Nanobody substitutions against a HicB-like antitoxin domain

The starting design is a nanobody that sets all three CDR loops against its target, the HicB-like antitoxin of toxin-antitoxin system domain-containing protein. Structures are computed, and so is every judgement of whether a change helps, harms or preserves binding. Numbering is sequential along each chain, without an antibody numbering scheme.

Target sequence: MNHQREFYVVIERDKDGYYVGEVPQLRGCYSQGETIDELMKNIREVIELCLEDDNPEDVSEFVGIEKLSI

Starting nanobody: QVQLVESGGGLVQAGGSLRLSCAVSGRTVRKNDIGWFRQAPGKEREFVATILRLSTVALYADSVKGRFTISRDTAKNMVFLQMNSLKIEDTALYYCAVREADDPWRLRDADGYDYWGQGTQVTVSS

In silico complex, binder last:
Amino acid sequence: MNHQREFYVVIERDKDGYYVGEVPQLRGCYSQGETIDELMKNIREVIELCLEDDNPEDVSEFVGIEKLSI
Amino acid sequence: QVQLVESGGGLVQAGGSLRLSCAVSGRTVRKNDIGWFRQAPGKEREFVATILRLSTVALYADSVKGRFTISRDTAKNMVFLQMNSLKIEDTALYYCAVREADDPWRLRDADGYDYWGQGTQVTVSS
């Protein structure tokens, strides 16, 4: 049974210029791409496969991102 | 218990090809990042390639990009490294390794990998 759900992707650019993304709601769900578009394509595949094989109880609720200055 | 066993190494002439295999037990190659590293005598262990969990996304060292291809067979729980257009400088002991971390950092760093095989020797002659 398929459900349309929303997942958030936190994107950073590493020192080598790759875009790195991870999904805070899913443990171990991340990917990379040379562009943001490529990253989003890759991480969509990872999300779909993670939901097929992982325990649904590992999906957390995303509540936000906060910035702190040190 | 996690074990990795490399095979497929050998002696090959420059310009030739080899395919390395990594048999994994104790972890699935589908749900783990699996990498290949190499070490030439007197040198530090160097990143070659990694295939990311739950995807077909692969990362390569610049020195092997376009010549080497990493792949996995989830049914056999194996990872492969196809090495084409081999050069003398590719001579090294090749290791496969499993990364257990749940984040995208140190994917190209040997220190990011937790379990290692014993290695298979690749020797490229002129």

The binder's Asp33, Arg53 and Arg99 all hydrogen-bond to Tyr30, on a target strand. In CDR3, Pro104 and Trp105 rest on the target's strands, while Asp102 and Arg108 pair with target Arg27 and Asp14. Binder Arg30 and Leu54 meet a target helix at Asp53 and Leu49. Each round applies binder substitutions to the current lead, the best design so far.

The first round changes lysine 31 to methionine and leucine 52 to phenylalanine, and predicted binding decreases. In the start, Lys31 only grazes target Asp53, and Leu52 brushes target Ser31 and Gln32. The variant cannot be placed confidently on the target, so contacts offer no explanation, and the start stays the lead.

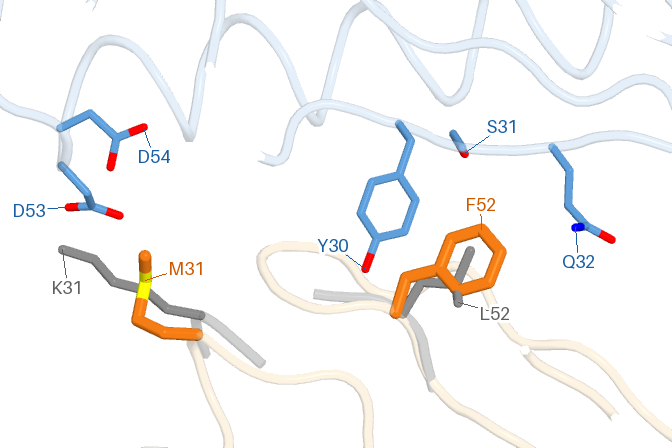
Leucine 52 to phenylalanine and lysine 31 to methionine near target Tyr30, Ser31, Gln32 and Asp53, with old side chains gray, new ones orange and target residues blue. Here and below, any dashes link polar atoms that lie close in one sampled model; the text goes by what most predictions agree on, which may be fewer bonds.

Leucine 54 to tyrosine with leucine 59 to tyrosine looks like an improvement in the model. In CDR2, Leu54 packs only against target Leu49, whereas Tyr54 covers Val46, Leu49, Cys50 and Asp53 and hydrogen-bonds to Asp53. A ring tipped with a hydroxyl plausibly suits this hydrophobic patch with an acidic edge. Tyr59 keeps leucine's contact with target Gln32 and adds Tyr18. This round cannot divide the credit, and both substitutions enter the current lead.

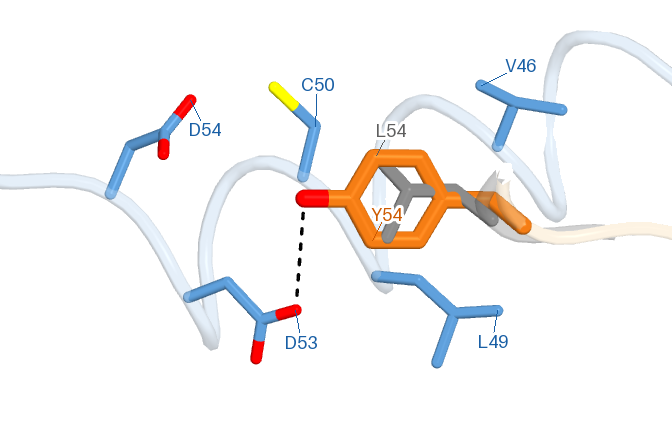
Leucine 54 to tyrosine beside target Val46, Leu49, Cys50 and Asp53.

Arginine 30 to asparagine is a predicted loss for binding. In the current lead, this CDR1 arginine forms salt bridges with target Glu52 and Asp53. Asparagine holds no steady contact, probably because it lacks both the reach and the charge. Arg30 stays.

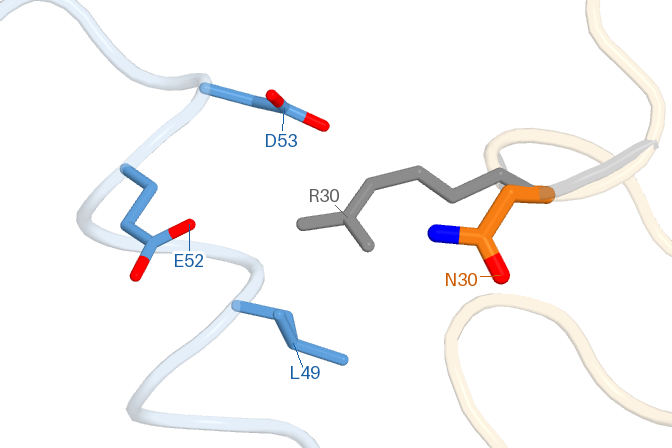
Arginine 30 to asparagine near target Leu49, Glu52 and Asp53.

For arginine 53 to glutamine with arginine 108 to leucine, computed binding is much lower. Arg53 hydrogen-bonds to target Tyr30 and the Gly28 backbone, and Arg108 pairs with target Asp14 and Asp16. The variant has no reliable placement and is dropped. Losing two positive charges against an acidic target is a plausible cause, though their shares are unknown.

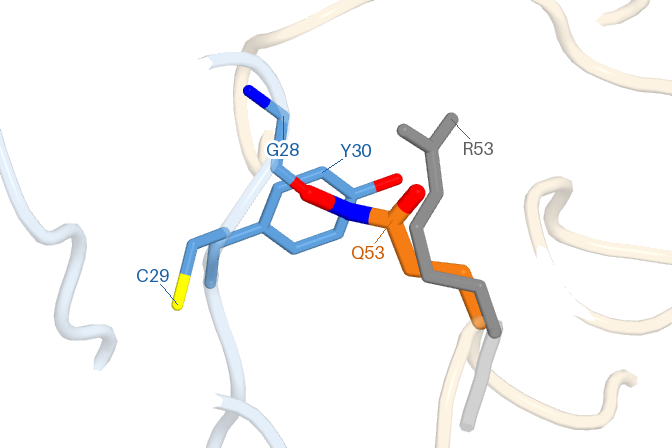
Arginine 53 to glutamine beside target Gly28, Cys29 and Tyr30.

Alanine 101 to glutamine with leucine 107 to phenylalanine is predicted to weaken the interaction. Both original CDR3 residues lie just at the edge of target Tyr30. Gln101 finds no lasting partner, and Phe107 packs against target Gln32 while binder Val57 loses its contact there. The added bulk may displace existing packing, and neither substitution is kept.

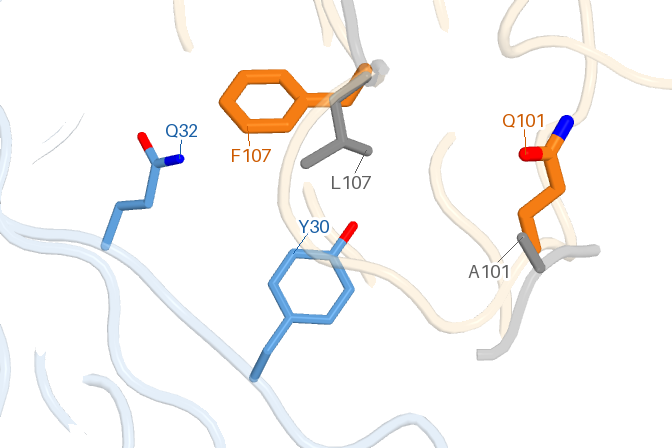
Leucine 107 to phenylalanine and alanine 101 to glutamine near target Tyr30 and Gln32.

Arginine 108 to alanine is likely a setback, by the computation. The salt bridges to target Asp14 and Asp16 disappear, and alanine makes no steady contact. Binder Tyr59 picks up a hydrogen bond to Asp16 but leaves target Gln32, which apparently does not replace the charge pairing. The current lead stands.

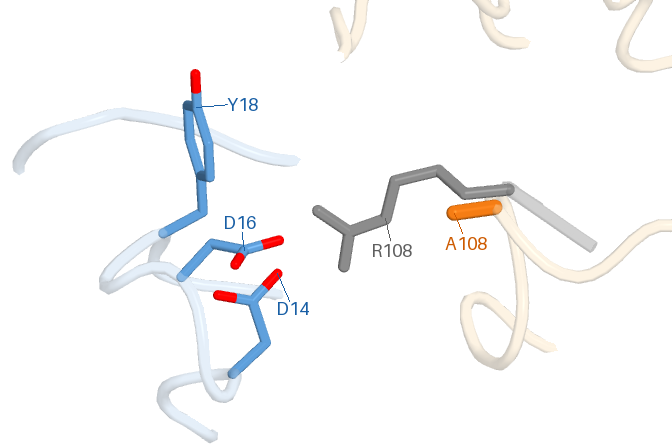
Arginine 108 to alanine near target Asp14, Asp16 and Tyr18.

With aspartate 109 to glutamate, binding is expected to increase relative to the current lead. This CDR3 position has no steady target contact before or after, so the contacts do not explain the gain. Glu109 is carried forward.

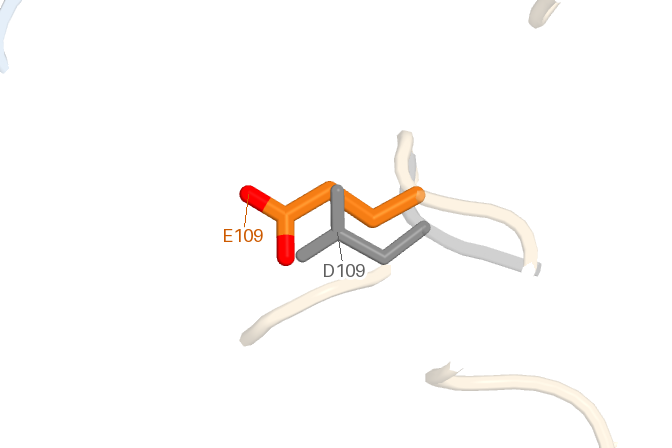
Aspartate 109 to glutamate, with no target residue close enough to be drawn.

Aspartate 33 to glutamate with proline 104 to aspartate looks like a large step backward in the prediction. Asp33 bonds to and packs against target Tyr30, and Pro104 lies on target Val20, Glu22 and Tyr30. No dependable pose emerges for the variant, which is set aside. A carboxylate near Glu22 could be repelled, but this pair does not isolate that effect.

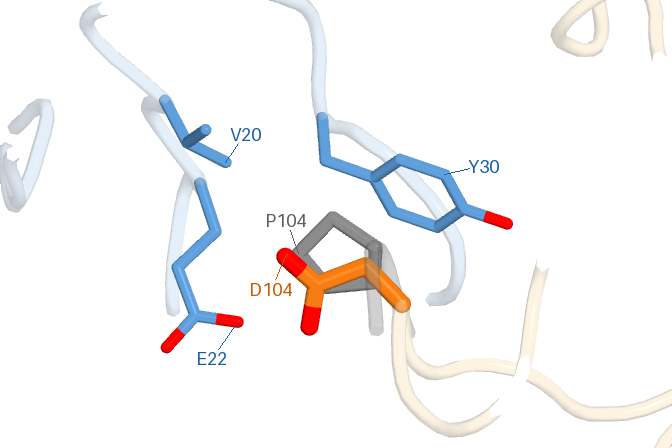
Proline 104 to aspartate beside target Val20, Glu22 and Tyr30.

Leucine 52 to phenylalanine with tyrosine 59 to glycine is a large predicted loss. Phe52 keeps leucine's contact with target Ser31 and adds Gln32, but Gly59 gives up the tyrosine's packing on Tyr18 and hardly reaches Gln32. Binder Arg53 and Asp103 also lose hydrogen bonds. The missing ring may be responsible, although phenylalanine could contribute, having appeared in an earlier losing pair. Neither is kept.

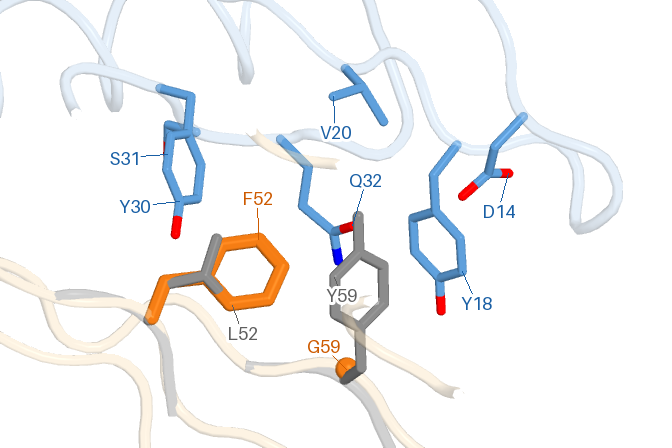
Leucine 52 to phenylalanine and tyrosine 59 to glycine near target Tyr18, Tyr30, Ser31 and Gln32.

For aspartate 33 to asparagine, modelled binding is much lower. Asparagine retains the hydrogen bond to target Tyr30 but not the packing, and binder Arg53 loses its own bond to that tyrosine. The aspartate's charge may help organize the arginine around Tyr30. Asp33 stays.

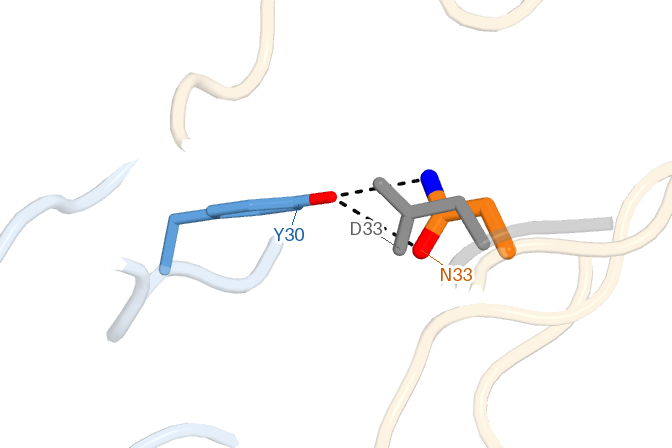
Aspartate 33 to asparagine beside target Tyr30.

Tryptophan 105 to tyrosine weakens the predicted interaction. The CDR3 tryptophan packs against target Glu12 and Val20, whereas tyrosine offers a hydrogen bond to Glu22 instead. The broad indole surface seems to be worth more than that polar contact, and Trp105 remains.

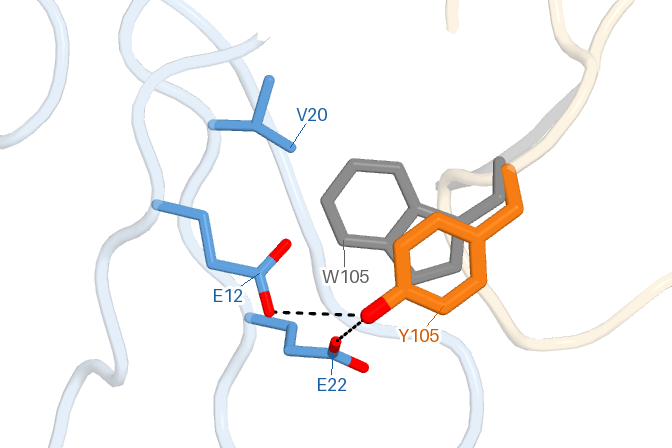
Tryptophan 105 to tyrosine near target Glu12, Val20 and Glu22.

Tyrosine 54 to leucine is likely a major setback, according to the model. Leucine touches target Leu49 and Cys50 but loses Val46 and the hydrogen bond to Asp53, and binder Arg30 lets go of target Glu52. Because Tyr59 is still present, this reversion isolates a contribution from Tyr54, which is retained.

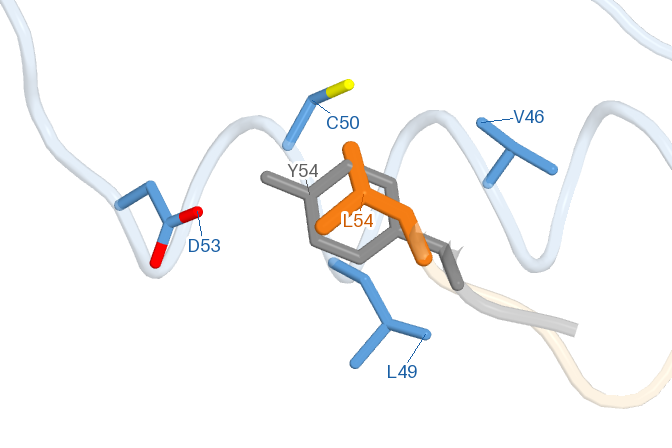
Tyrosine 54 to leucine beside target Val46, Leu49, Cys50 and Asp53.

With aspartate 33 to glutamate alone, binding is expected to fall sharply. Glutamate both hydrogen-bonds to and packs against target Tyr30, as aspartate does, so the contacts leave the drop unexplained. Taken with the asparagine result, it suggests that length matters here as well as charge. The current lead is unchanged.

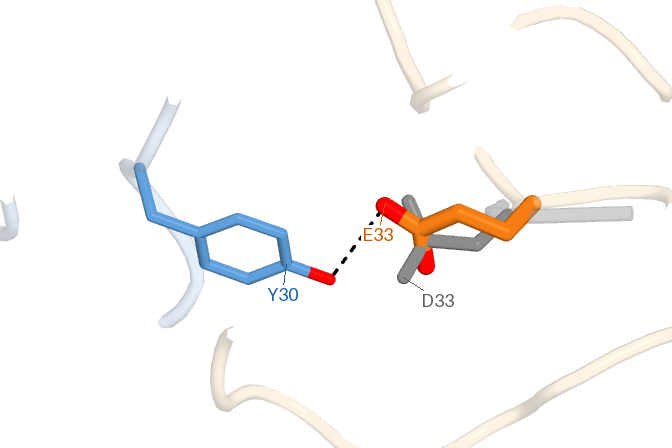
Aspartate 33 to glutamate beside target Tyr30.

Arginine 108 to serine looks like a large step backward for computed binding. Like alanine, serine cannot bridge to target Asp14 and Asp16. Here binder Asp33 also loses its packing on target Tyr30, and binder Asp103 its backbone bond to it, which may account for the steeper fall. Arg108 stays.

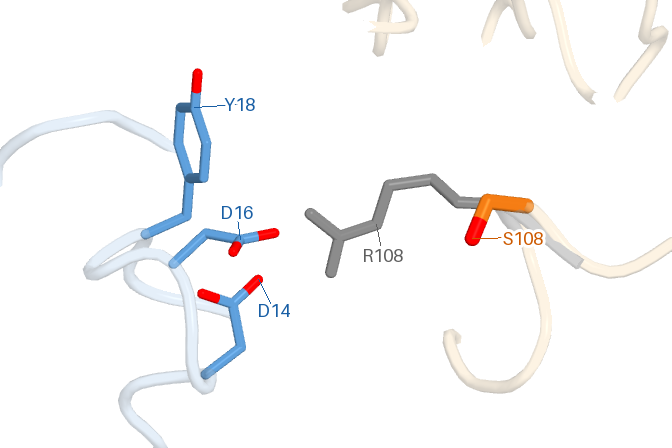
Arginine 108 to serine near target Asp14, Asp16 and Tyr18.

Tyrosine 54 to isoleucine is a large predicted loss and is not kept. Isoleucine, like leucine, covers only target Leu49 and Cys50, leaving Val46 and Asp53. Again binder Arg30 loses target Glu52, and binder Arg53 loses the target's Gly28 backbone. Hydrophobicity alone appears insufficient without tyrosine's reach and hydroxyl.

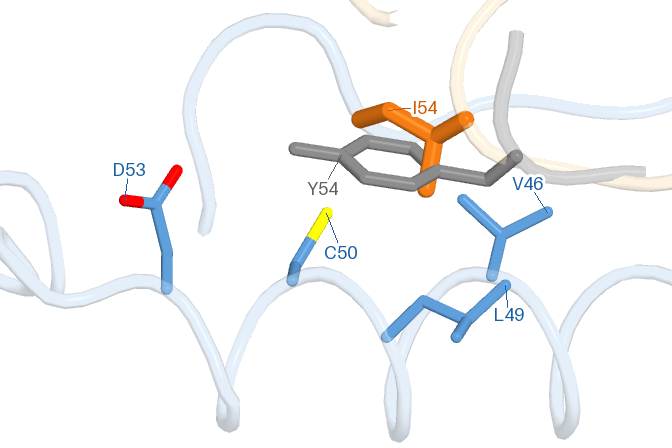
Tyrosine 54 to isoleucine beside target Val46, Leu49, Cys50 and Asp53.

For proline 104 to tryptophan, predicted binding is lower. Tryptophan keeps proline's contacts with target Val20, Glu22 and Tyr30 and adds Glu12, but binder Trp105 loses both Glu12 and Val20. The two large rings seem to compete for one surface, and proline may also help hold the loop's shape. Pro104 remains.

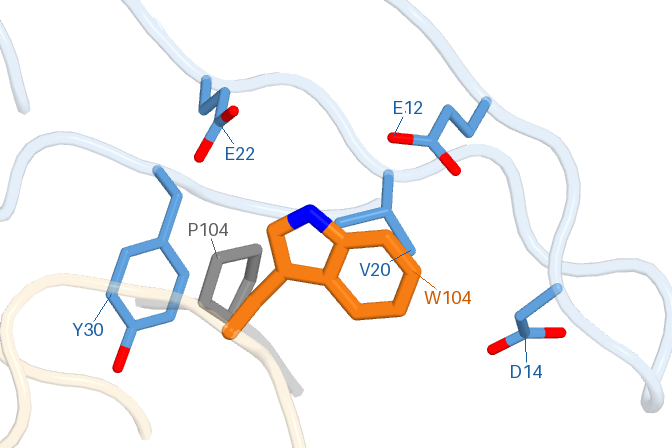
Proline 104 to tryptophan near target Glu12, Val20, Glu22 and Tyr30.

Tyrosine 54 to leucine with aspartate 102 to proline greatly weakens the modelled interaction. Leu54 keeps only target Leu49 from the helix patch. Pro102 loses the aspartate's salt bridge to target Arg27 and merely skims Gly28 and Tyr30. Since the leucine alone already causes a large predicted drop, the proline's cost is unknown. Both are discarded.

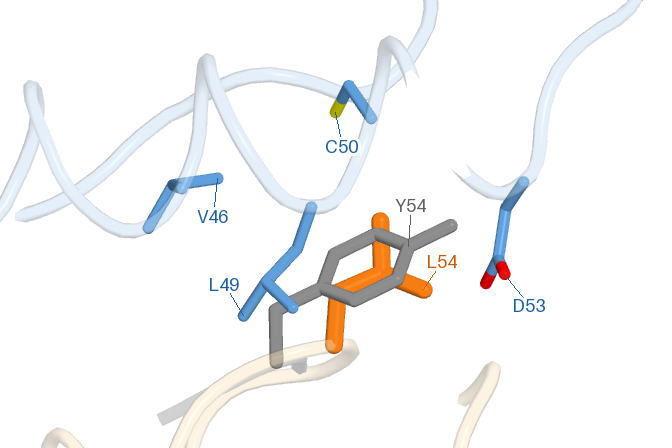
Tyrosine 54 to leucine near target Val46, Leu49, Cys50 and Asp53.

The best design overall carries leucine 54 to tyrosine, leucine 59 to tyrosine and aspartate 109 to glutamate. It is predicted to bind far better than the start, with moderate confidence in the modelled interface.

Final nanobody: QVQLVESGGGLVQAGGSLRLSCAVSGRTVRKNDIGWFRQAPGKEREFVATILRYSTVAYYADSVKGRFTISRDTAKNMVFLQMNSLKIEDTALYYCAVREADDPWRLREADGYDYWGQGTQVTVSS

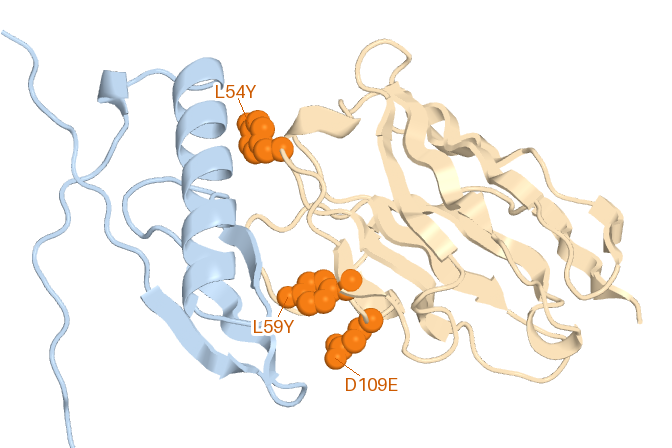
The whole final complex, with the target pale blue, the binder pale orange and side chains that differ from the start as orange spheres.

Against this target, the predictions favor a binder that surrounds target Tyr30 with hydrogen bonds while gripping the helix and strands beside it. Binder position 33 needs aspartate specifically, supported by Arg53 and Arg99. The helix patch favors tyrosine at binder position 54, and the strand surface favors compact Pro104 next to broad Trp105. Arginines at binder positions 30 and 108 suit the target's acidic pairs, Glu52 with Asp53 and Asp14 with Asp16. Binder Tyr59 and Asp102 make plausible contacts but are never varied alone, and Glu109 is favored for no visible reason. The predictions argue against neutralizing those two arginines, putting aliphatic residues at 54, making even conservative changes at 33, or adding bulk that crowds Trp105.